Side-chain swaps in a minibinder against a Mycoplasmatota phosphoglycerate mutase

A phenylalanine near the C-terminus of the target sits where the starting binder's first loop and its tail come together. The target is a 2,3-diphosphoglycerate-dependent phosphoglycerate mutase from Mycoplasmatota (possibly one domain of it), and the minibinder has 63 residues. All structures and outcomes here are predictions, with no affinity measurements behind them.

Target: MKIYLLRHAKTKANEEKRYTGKNEIDISEKGISEILEVKKYTNYPENIDLYASSLNRTKQTLEVIYGKNVNIKELLPFLDEINFGDFEGLTYQDLKHNKNYLSWINDHFNITPINGENYQDFKKRVITNFLDYVKTLKSDSLFMTHGGVIRVIMSTLIDESRNFFEWEIPNGLGYVLEYEGGKFIGYEIFQ

Starting binder: MKEVNLIAAATTKKGDRYNLIEIEGQYYFSTNLKDLSGAIPLTDEQAKIVLEILEKMVMEQHW

Predicted starting complex, target first:
Amino acid sequence: MKIYLLRHAKTKANEEKRYTGKNEIDISEKGISEILEVKKYTNYPENIDLYASSLNRTKQTLEVIYGKNVNIKELLPFLDEINFGDFEGLTYQDLKHNKNYLSWINDHFNITPINGENYQDFKKRVITNFLDYVKTLKSDSLFMTHGGVIRVIMSTLIDESRNFFEWEIPNGLGYVLEYEGGKFIGYEIFQ
Amino acid sequence: MKEVNLIAAATTKKGDRYNLIEIEGQYYFSTNLKDLSGAIPLTDEQAKIVLEILEKMVMEQHW
């Protein structure tokens, strides 16, 4: 069984290099144009069960790829991006003198953004719920989600020898997992 | 007691930690904030270059 893990289209925040986790922001006109260009060279699967996170940008990306009448089978809050707390909506230039931010970029996995989500709690909600959900799947499925979510899945469940940030995930792209006999048995780059 | 001022930081994709610190007006490059014995003293011009490199690393590395 094939499981697609794809990252939503660019938002204006991505273009401006602003941290965006739980904050709602729409995909941009540039993000839409880029997905339409990717679609010319990338075989997005047809007739597949579609899932999204609860954040609008994932649903909007599916609408660009599959059309406005796309049938999204379920919105899954466990696939929501990490909450960046007080960093939400801010750039490096806004944050570079902030002591919590400097500590966080020095140690992303042990330092928590003020009012944000602890990495281990984020990892637990994603990994535990994803494993439980995948066990219920009956057919090939596509999950439209976020960079942090895909990275924590790949680095925890698929190939623990590659670090969280070593997994590259361009907008609109990601990975295809092979799931068989209750186990992940391989993966490939979705390009 | 000497105060260590963290001026800038970055983490590589492989998890290496890079720091620009200041102690009593002297800049250092460090890879371990808990053990400064390996910290490399920097001139003001070297510190400026290190700062620019670390800032680029952070801005190029996204969640």
């Amino acid at each position: 069984m094939k499981i697609y893990l794809l990252r939503h289209a660019k938002t204006k925040a991505n273009e401006e290099k602003r941290y965006t986790g739980k904050n709602e922001i729409d995909i941009s006109e540039k993000g839409i144009s880029e997905i339409l260009e990717v679609k010319k060279y990338t075989n997005y699967p047809e007739n597949i069960d579609l899932y999204a996170s609860s954040l609008n940008r994932t649903k909007q990306t599916l609408e660009v790829i599959y059309g406005k009448n796309v049938n999204i089978k379920e919105l899954l809050p466990f696939l929501d991006e990490i909450n960046f707390g007080d960093f939400e909506g801010l750039t490096y230039q806004d944050l570079k003198h902030n002591k919590n931010y400097l500590s966080w970029i020095n140690d992303h996995f042990n330092i928590t953004p003020i009012n944000g989500e602890n990495y281990q709690d984020f990892k637990k909600r994603v990994i535990t719920n994803f494993l439980d959900y995948v066990k219920t799947l009956k057919s090939d499925s596509l999950f439209m989600t976020h960079g942090g979510v895909i990275r924590v899945i790949m680095s925890t469940l698929i190939d623990e020898s590659r670090n969280f940030f070593e997994w590259e995930i361009p907008n609109g792209l990601g990975y295809v997992l092979e799931y068989e006999g209750g186990k992940f048995i391989g993966y490939e780059i979705f390009q | 007691m000497k105060e260590v001022n963290l001026i800038a930081a970055a983490t590589t994709k492989k998890g290496d930690r890079y720091n620009l610190i200041e102690i009593e007006g002297q800049y250092y490059f460090s890879t371990n904030l808990k053990d400064l014995s390996g910290a490399i003293p920097l001139t003001d011009e070297q510190a400026k270059i290190v700062l620019e490199i670390l800032e680029k690393m952070v801005m190029e590395q996204h969640w």

That phenylalanine is the target's Phe165. With Ile82, Phe84, Trp104, His108, Tyr119 and Phe164, it formed a largely aromatic pocket around the binder's terminal Trp63. The binder's first two strands lay along target residues 102 to 107, and its helix leaned on the target's Tyr92. Each mutant was made from the best design so far, called the parent.

A8V was a probable wash for binding. The binder's Ala8, on the first strand, only grazed the target's Leu102. Valine reached the target's Tyr92 instead, but the added hydrophobic contact brought no clear gain, and the parent stayed.

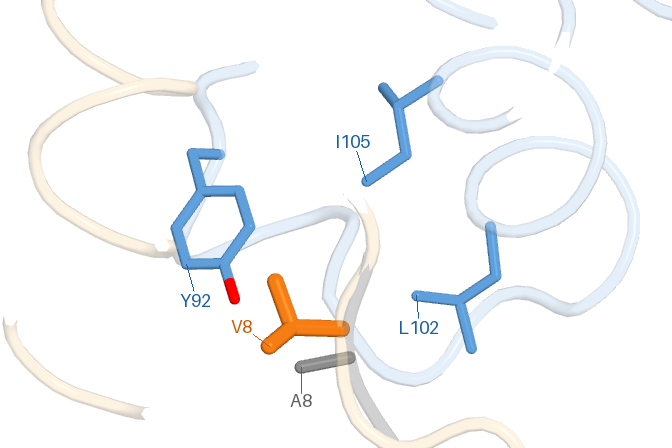
A8V near the target's Tyr92, Leu102 and Ile105, with the old side chain gray, the new one orange and target residues blue. Each close-up shows one of several predicted models, with close polar atoms joined by dashes; some don't hold up in repeat predictions, and the text doesn't count them.

Following K13Y, the complex showed impaired predicted binding. The binder's Lys13, in the first loop, lay against the target's Phe165 and Glu166 and formed a salt bridge with Glu168. Tyrosine kept the packing and took over the backbone hydrogen bond to the target's Asn163 from binder Lys14. Being uncharged, it could not replace the salt bridge, which was the likely cost.

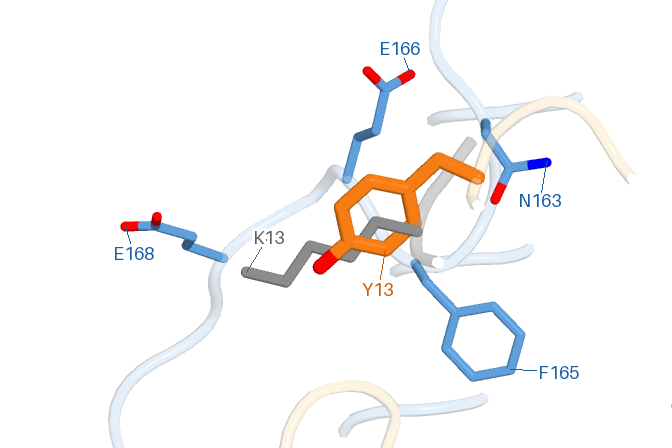
K13Y with the target's Asn163, Phe165, Glu166 and Glu168.

Once A8S/K13L/K14R was made, the modelled interaction was undermined. The binder's Leu13 held only the target's Phe165, Arg14 lacked the backbone bond to Asn163, and Ser8 made only glancing contacts. Binder His62 also left the target's Lys17. No single swap can be blamed, though removing the positive charge beside the target's glutamates again coincided with a loss.

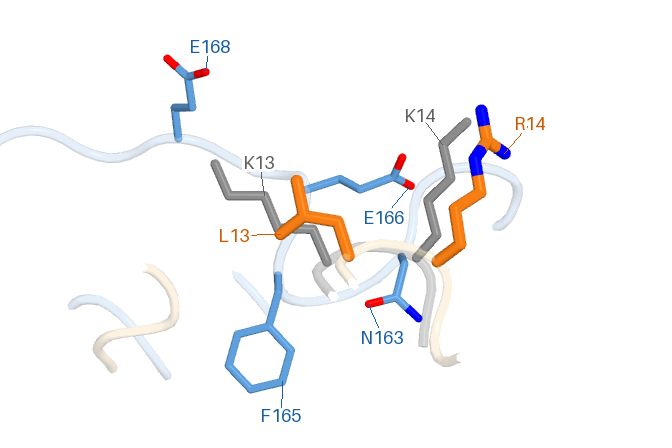
K13L/K14R with the target's Asn163, Phe165, Glu166 and Glu168.

According to the structural model, A10K/E55Y sharply decreased binding, and no reliable pose emerged. In the parent, the binder's helical Glu55 rested on and hydrogen-bonded to the target's Tyr92, while Ala10 brushed Ile105. A ring may have crowded the first spot, or a charge may have suited the second poorly.

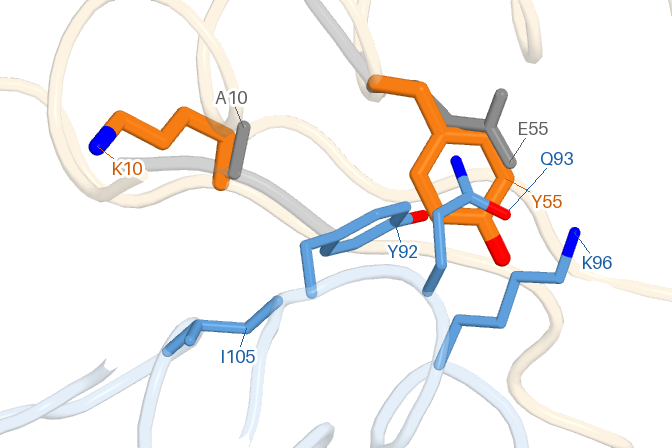
A10K/E55Y laid onto the parent's pose, with the target's Tyr92, Gln93, Lys96 and Ile105.

For predicted binding, K14R/R17E/L33S was harmful. The binder's Arg17, on the second strand, had hydrogen-bonded to the backbone of the target's Asn106 and paired with Asp107. Glutamate lost both contacts and put like charges near each other. It is the main suspect, since binder Arg14 kept the bond to the target's Asn163 and position 33 stayed marginal.

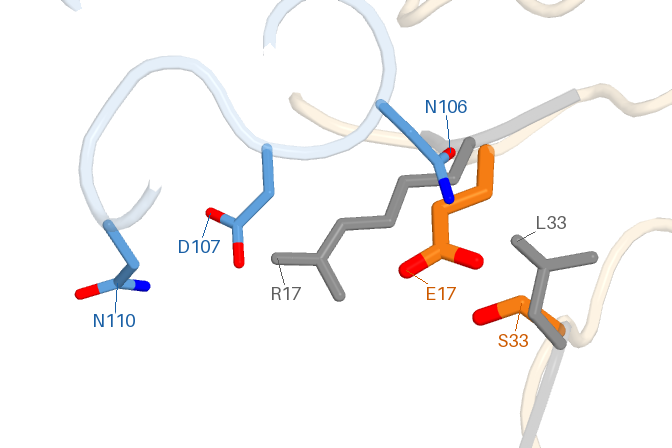
R17E/L33S near the target's Asn106, Asp107 and Asn110.

L6F/K14H was a probable severe impairment, leaving the binder without a dependable placement. Its Leu6 had nestled against the target's Leu102, and its Lys14 had bonded to Asn163 through the backbone. Either ring might have fitted badly, but the pair cannot be separated.

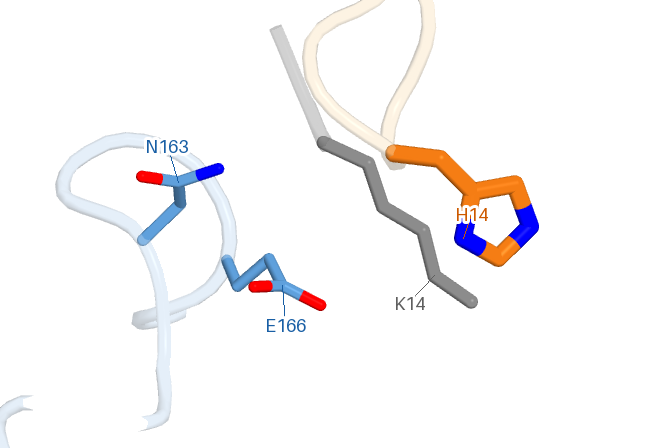
K14H laid onto the parent's pose, beside the target's Asn163 and Glu166.

Following R17K/M59E, predicted binding improved, and this mutant became the parent. The binder's Lys17 preserved arginine's hydrogen bond to the target's Asn106 and its salt bridge to Asp107. On the binder's helix, Glu59 stayed against the target's Tyr92 and traded methionine's backbone bond to target Lys17 for a hydrogen bond to Gln93. A polar residue may suit that edge, although neither swap was tested alone.

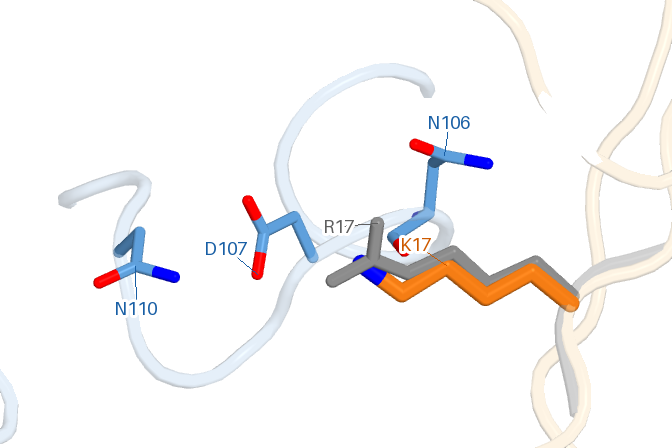
R17K with the target's Asn106, Asp107 and Asn110.

Once W63F was made, the computed interaction was weakened. Phenylalanine touched the same pocket residues as the binder's tryptophan had in this parent, but the backbone hydrogen bond to the target's Arg7 disappeared. The smaller ring probably filled the pocket less completely.

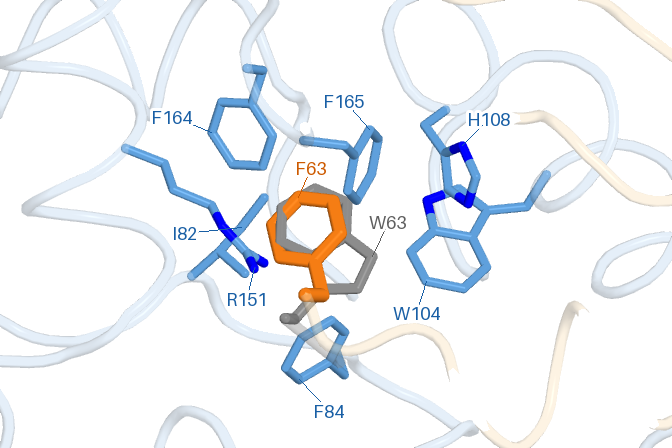
W63F among the target's Ile82, Phe84, Trp104, His108, Phe164 and Phe165.

In the model, A8V on this parent decreased binding. The binder's valine again reached the target's Tyr92, while a salt bridge that the parent made between binder Glu55 and target Lys96 was lost. The earlier neutral result suggests that this swap depends on its background.

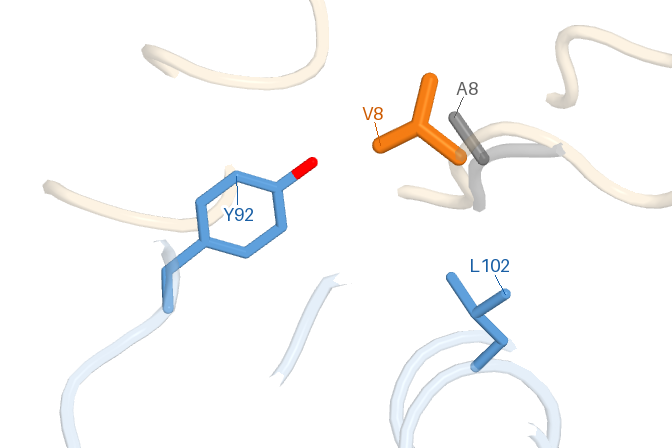
A8V beside the target's Tyr92 and Leu102.

For predicted binding, H62R was inconsequential, and it was not kept. In the binder's tail, arginine retained histidine's packing on the target's Lys17 and backbone bond to Arg151, and added a hydrogen bond to that lysine's backbone. The binder's Glu55 and Trp63 lost their links to the target's Lys96 and Arg7, perhaps offsetting the gain.

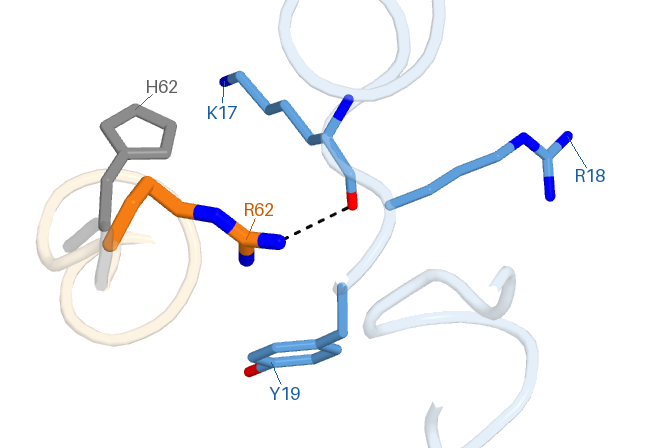
H62R with the target's Lys17, Arg18 and Tyr19.

V58Y was a probable major impairment. The binder's helical Val58 fitted against the target's Tyr92 and Ile105. Tyrosine kept both and even hydrogen-bonded to the target's His108, but binder Gln61 left Phe165 and Trp63 lost its bond to Arg7. The ring was plausibly too large, gaining contacts while disturbing the tail.

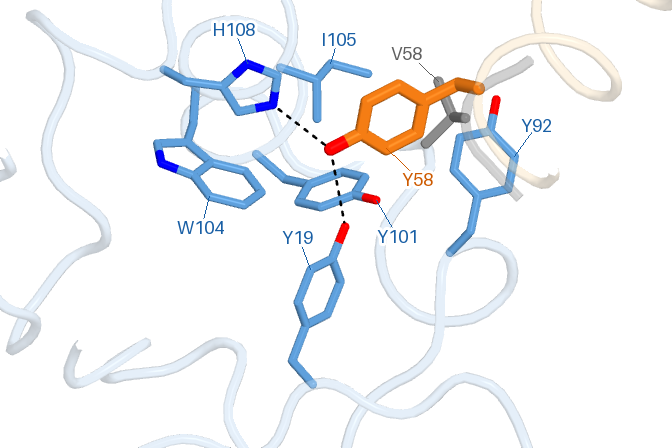
V58Y among the target's Tyr19, Tyr92, Tyr101, Trp104, Ile105 and His108.

Following I7M/A9W/T11V, predicted binding fell steeply, with no trustworthy pose. All of these swaps lay on the binder's first strand, where Ile7 was peripheral, Ala9 sat against the target's Ile105 and Asn106, and Thr11 bonded to the Ile105 backbone. Tryptophan may not fit in an alanine's space, and valine lacks threonine's hydroxyl, but the cause was not isolated.

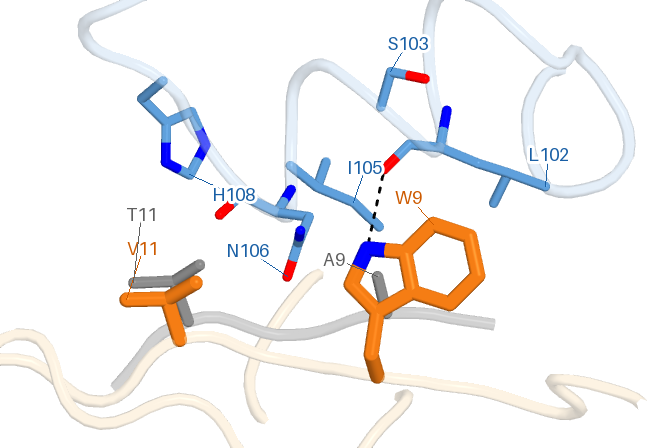
A9W/T11V with the target's Leu102, Ser103, Ile105, Asn106 and His108.

Once A10L was made, the modelled interaction was about as strong as in the parent, which stayed. Leucine, like the binder's alanine, only skimmed the target's Ile105. Binder Lys17 lost its salt bridge to the target's Asp107 at no clear cost, so that pair may be dispensable.

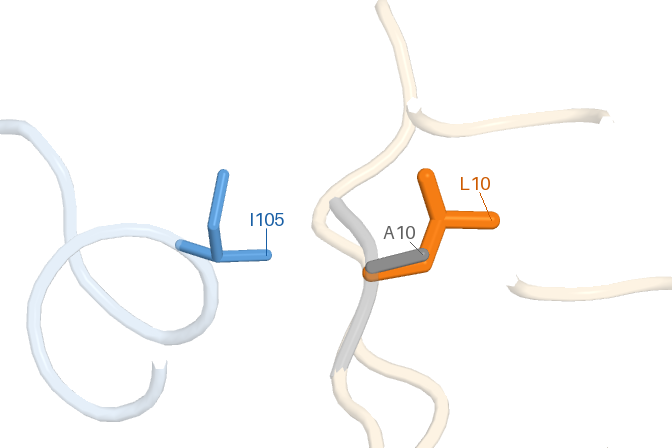
A10L beside the target's Ile105.

According to the structural model, T11H increased binding, and it was carried forward. The binder gave up threonine's bond to the backbone of the target's Ile105, while histidine hydrogen-bonded to the target's His108 and packed against both that ring and Phe165. A polar aromatic side chain apparently suits this pocket rim, enough to outweigh contacts lost by binder Glu59, Gln61 and Trp63.

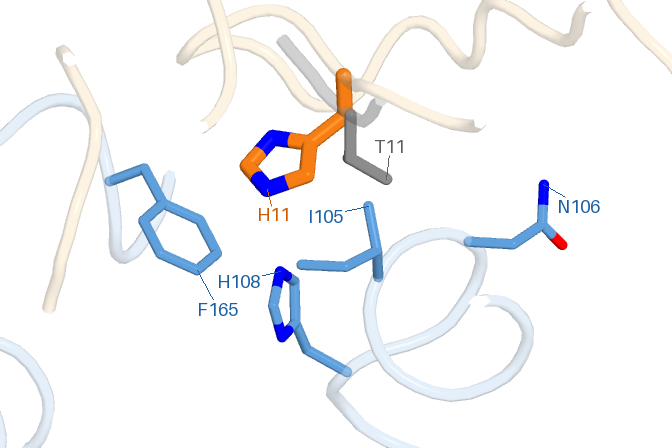
T11H with the target's Ile105, Asn106, His108 and Phe165.

For predicted binding, N19Q/Q61L/H62R was beneficial, giving a new parent. The binder's Gln19 kept the hydrogen bond to the target's Asn106 and added packing there. Leu61 covered the target's Phe165, where glutamine no longer made steady contact. Arg62 held the target's Lys17 and gained a backbone bond to Arg151, but left Arg18 and Tyr19. Since H62R alone had been neutral on an earlier parent, the other swaps may have mattered more.

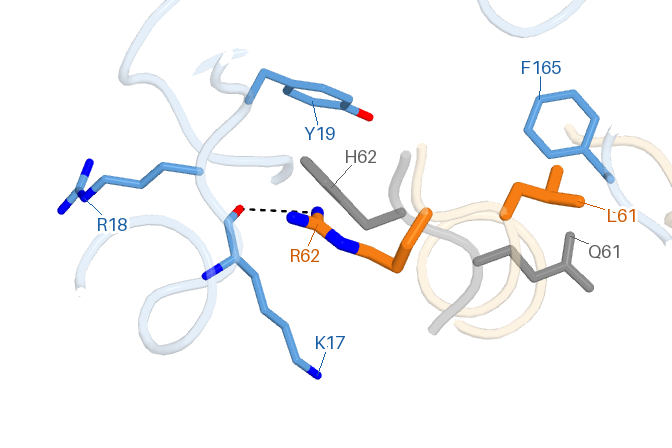
Q61L/H62R with the target's Lys17, Arg18, Tyr19 and Phe165.

R62K was a probable wash and was not kept. The binder's lysine lost arginine's contacts with the target's Lys17 but retained the backbone bond to Arg151. The main chain may count for more than the side chain here.

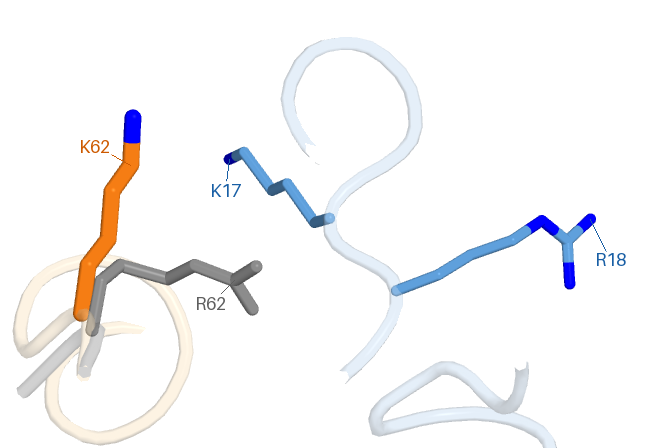
R62K near the target's Lys17 and Arg18.

Following A8V/D16N, the complex showed essentially unchanged predicted binding, so the parent stayed. The binder's Val8 only brushed the target's Tyr92 and Leu102, and position 16 remained off the interface. Binder Glu59, Arg62 and Trp63 picked up contacts without a clear benefit.

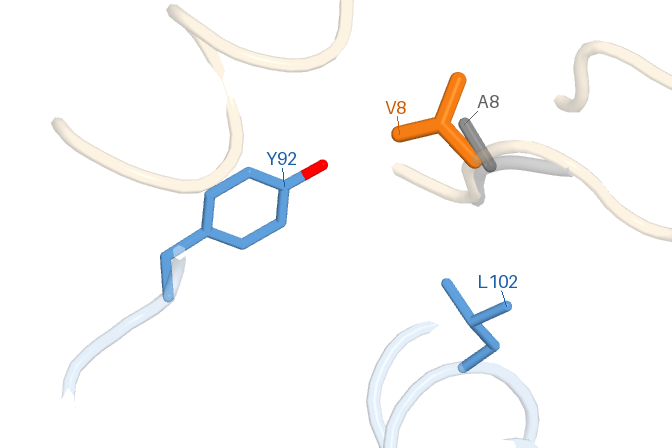
A8V near the target's Tyr92 and Leu102.

Once Y18F was made, the computed interaction was much as before. The binder's Tyr18, on the second strand, had no lasting target contact, and phenylalanine scarcely reached the target's Asn106. The hydroxyl seemingly contributed little, and the swap was dropped.

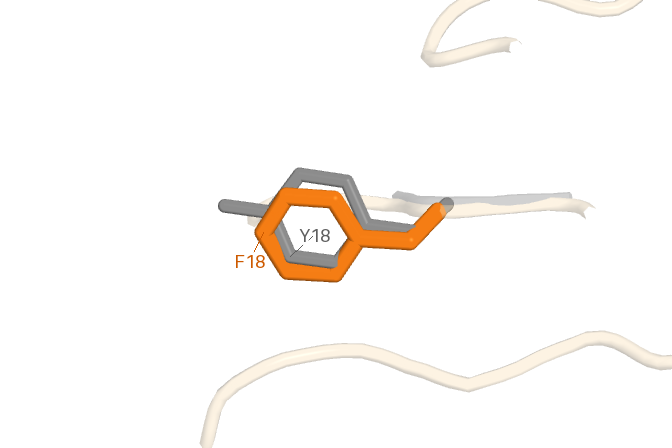
Y18F, with no target residue close enough to be drawn.

The best design overall carried T11H/R17K/N19Q/M59E/Q61L/H62R. It was predicted to bind far better than the start, with a confidently modelled interface in which binder Glu59 now formed a salt bridge with the target's Lys17.

Final binder: MKEVNLIAAAHTKKGDKYQLIEIEGQYYFSTNLKDLSGAIPLTDEQAKIVLEILEKMVEELRW

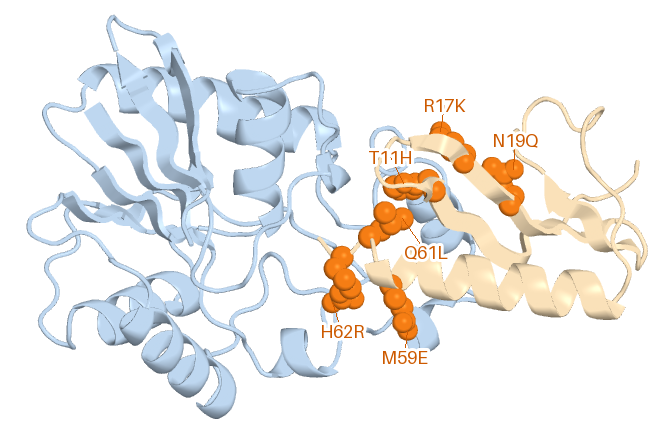
The final complex, with the target pale blue, the binder pale orange and side chains that differ from the start as orange spheres.

For this target, the predictions favor tryptophan at binder position 63 to fill the aromatic pocket, histidine at 11 against the target's His108 and Phe165, and a compact valine at 58 against Tyr92 and Ile105. They favor lysine at binder position 13 beside the target's Glu168 and, less firmly, a positive side chain at 17 beside Asn106 and Asp107. The binder's Gln19, Glu59 and Leu61 belong to the favored set, though each arrived with other swaps. Position 62 accepted histidine, arginine or lysine, and changes at 8, 10, 16 and 18 offered no gain.

The predictions argue against shrinking the binder's Trp63, removing the charge at 13 or putting a large ring at 58. Rings at binder positions 6, 9, 14 and 55 and an acid at 17 also deserve caution, although those appeared only in combinations.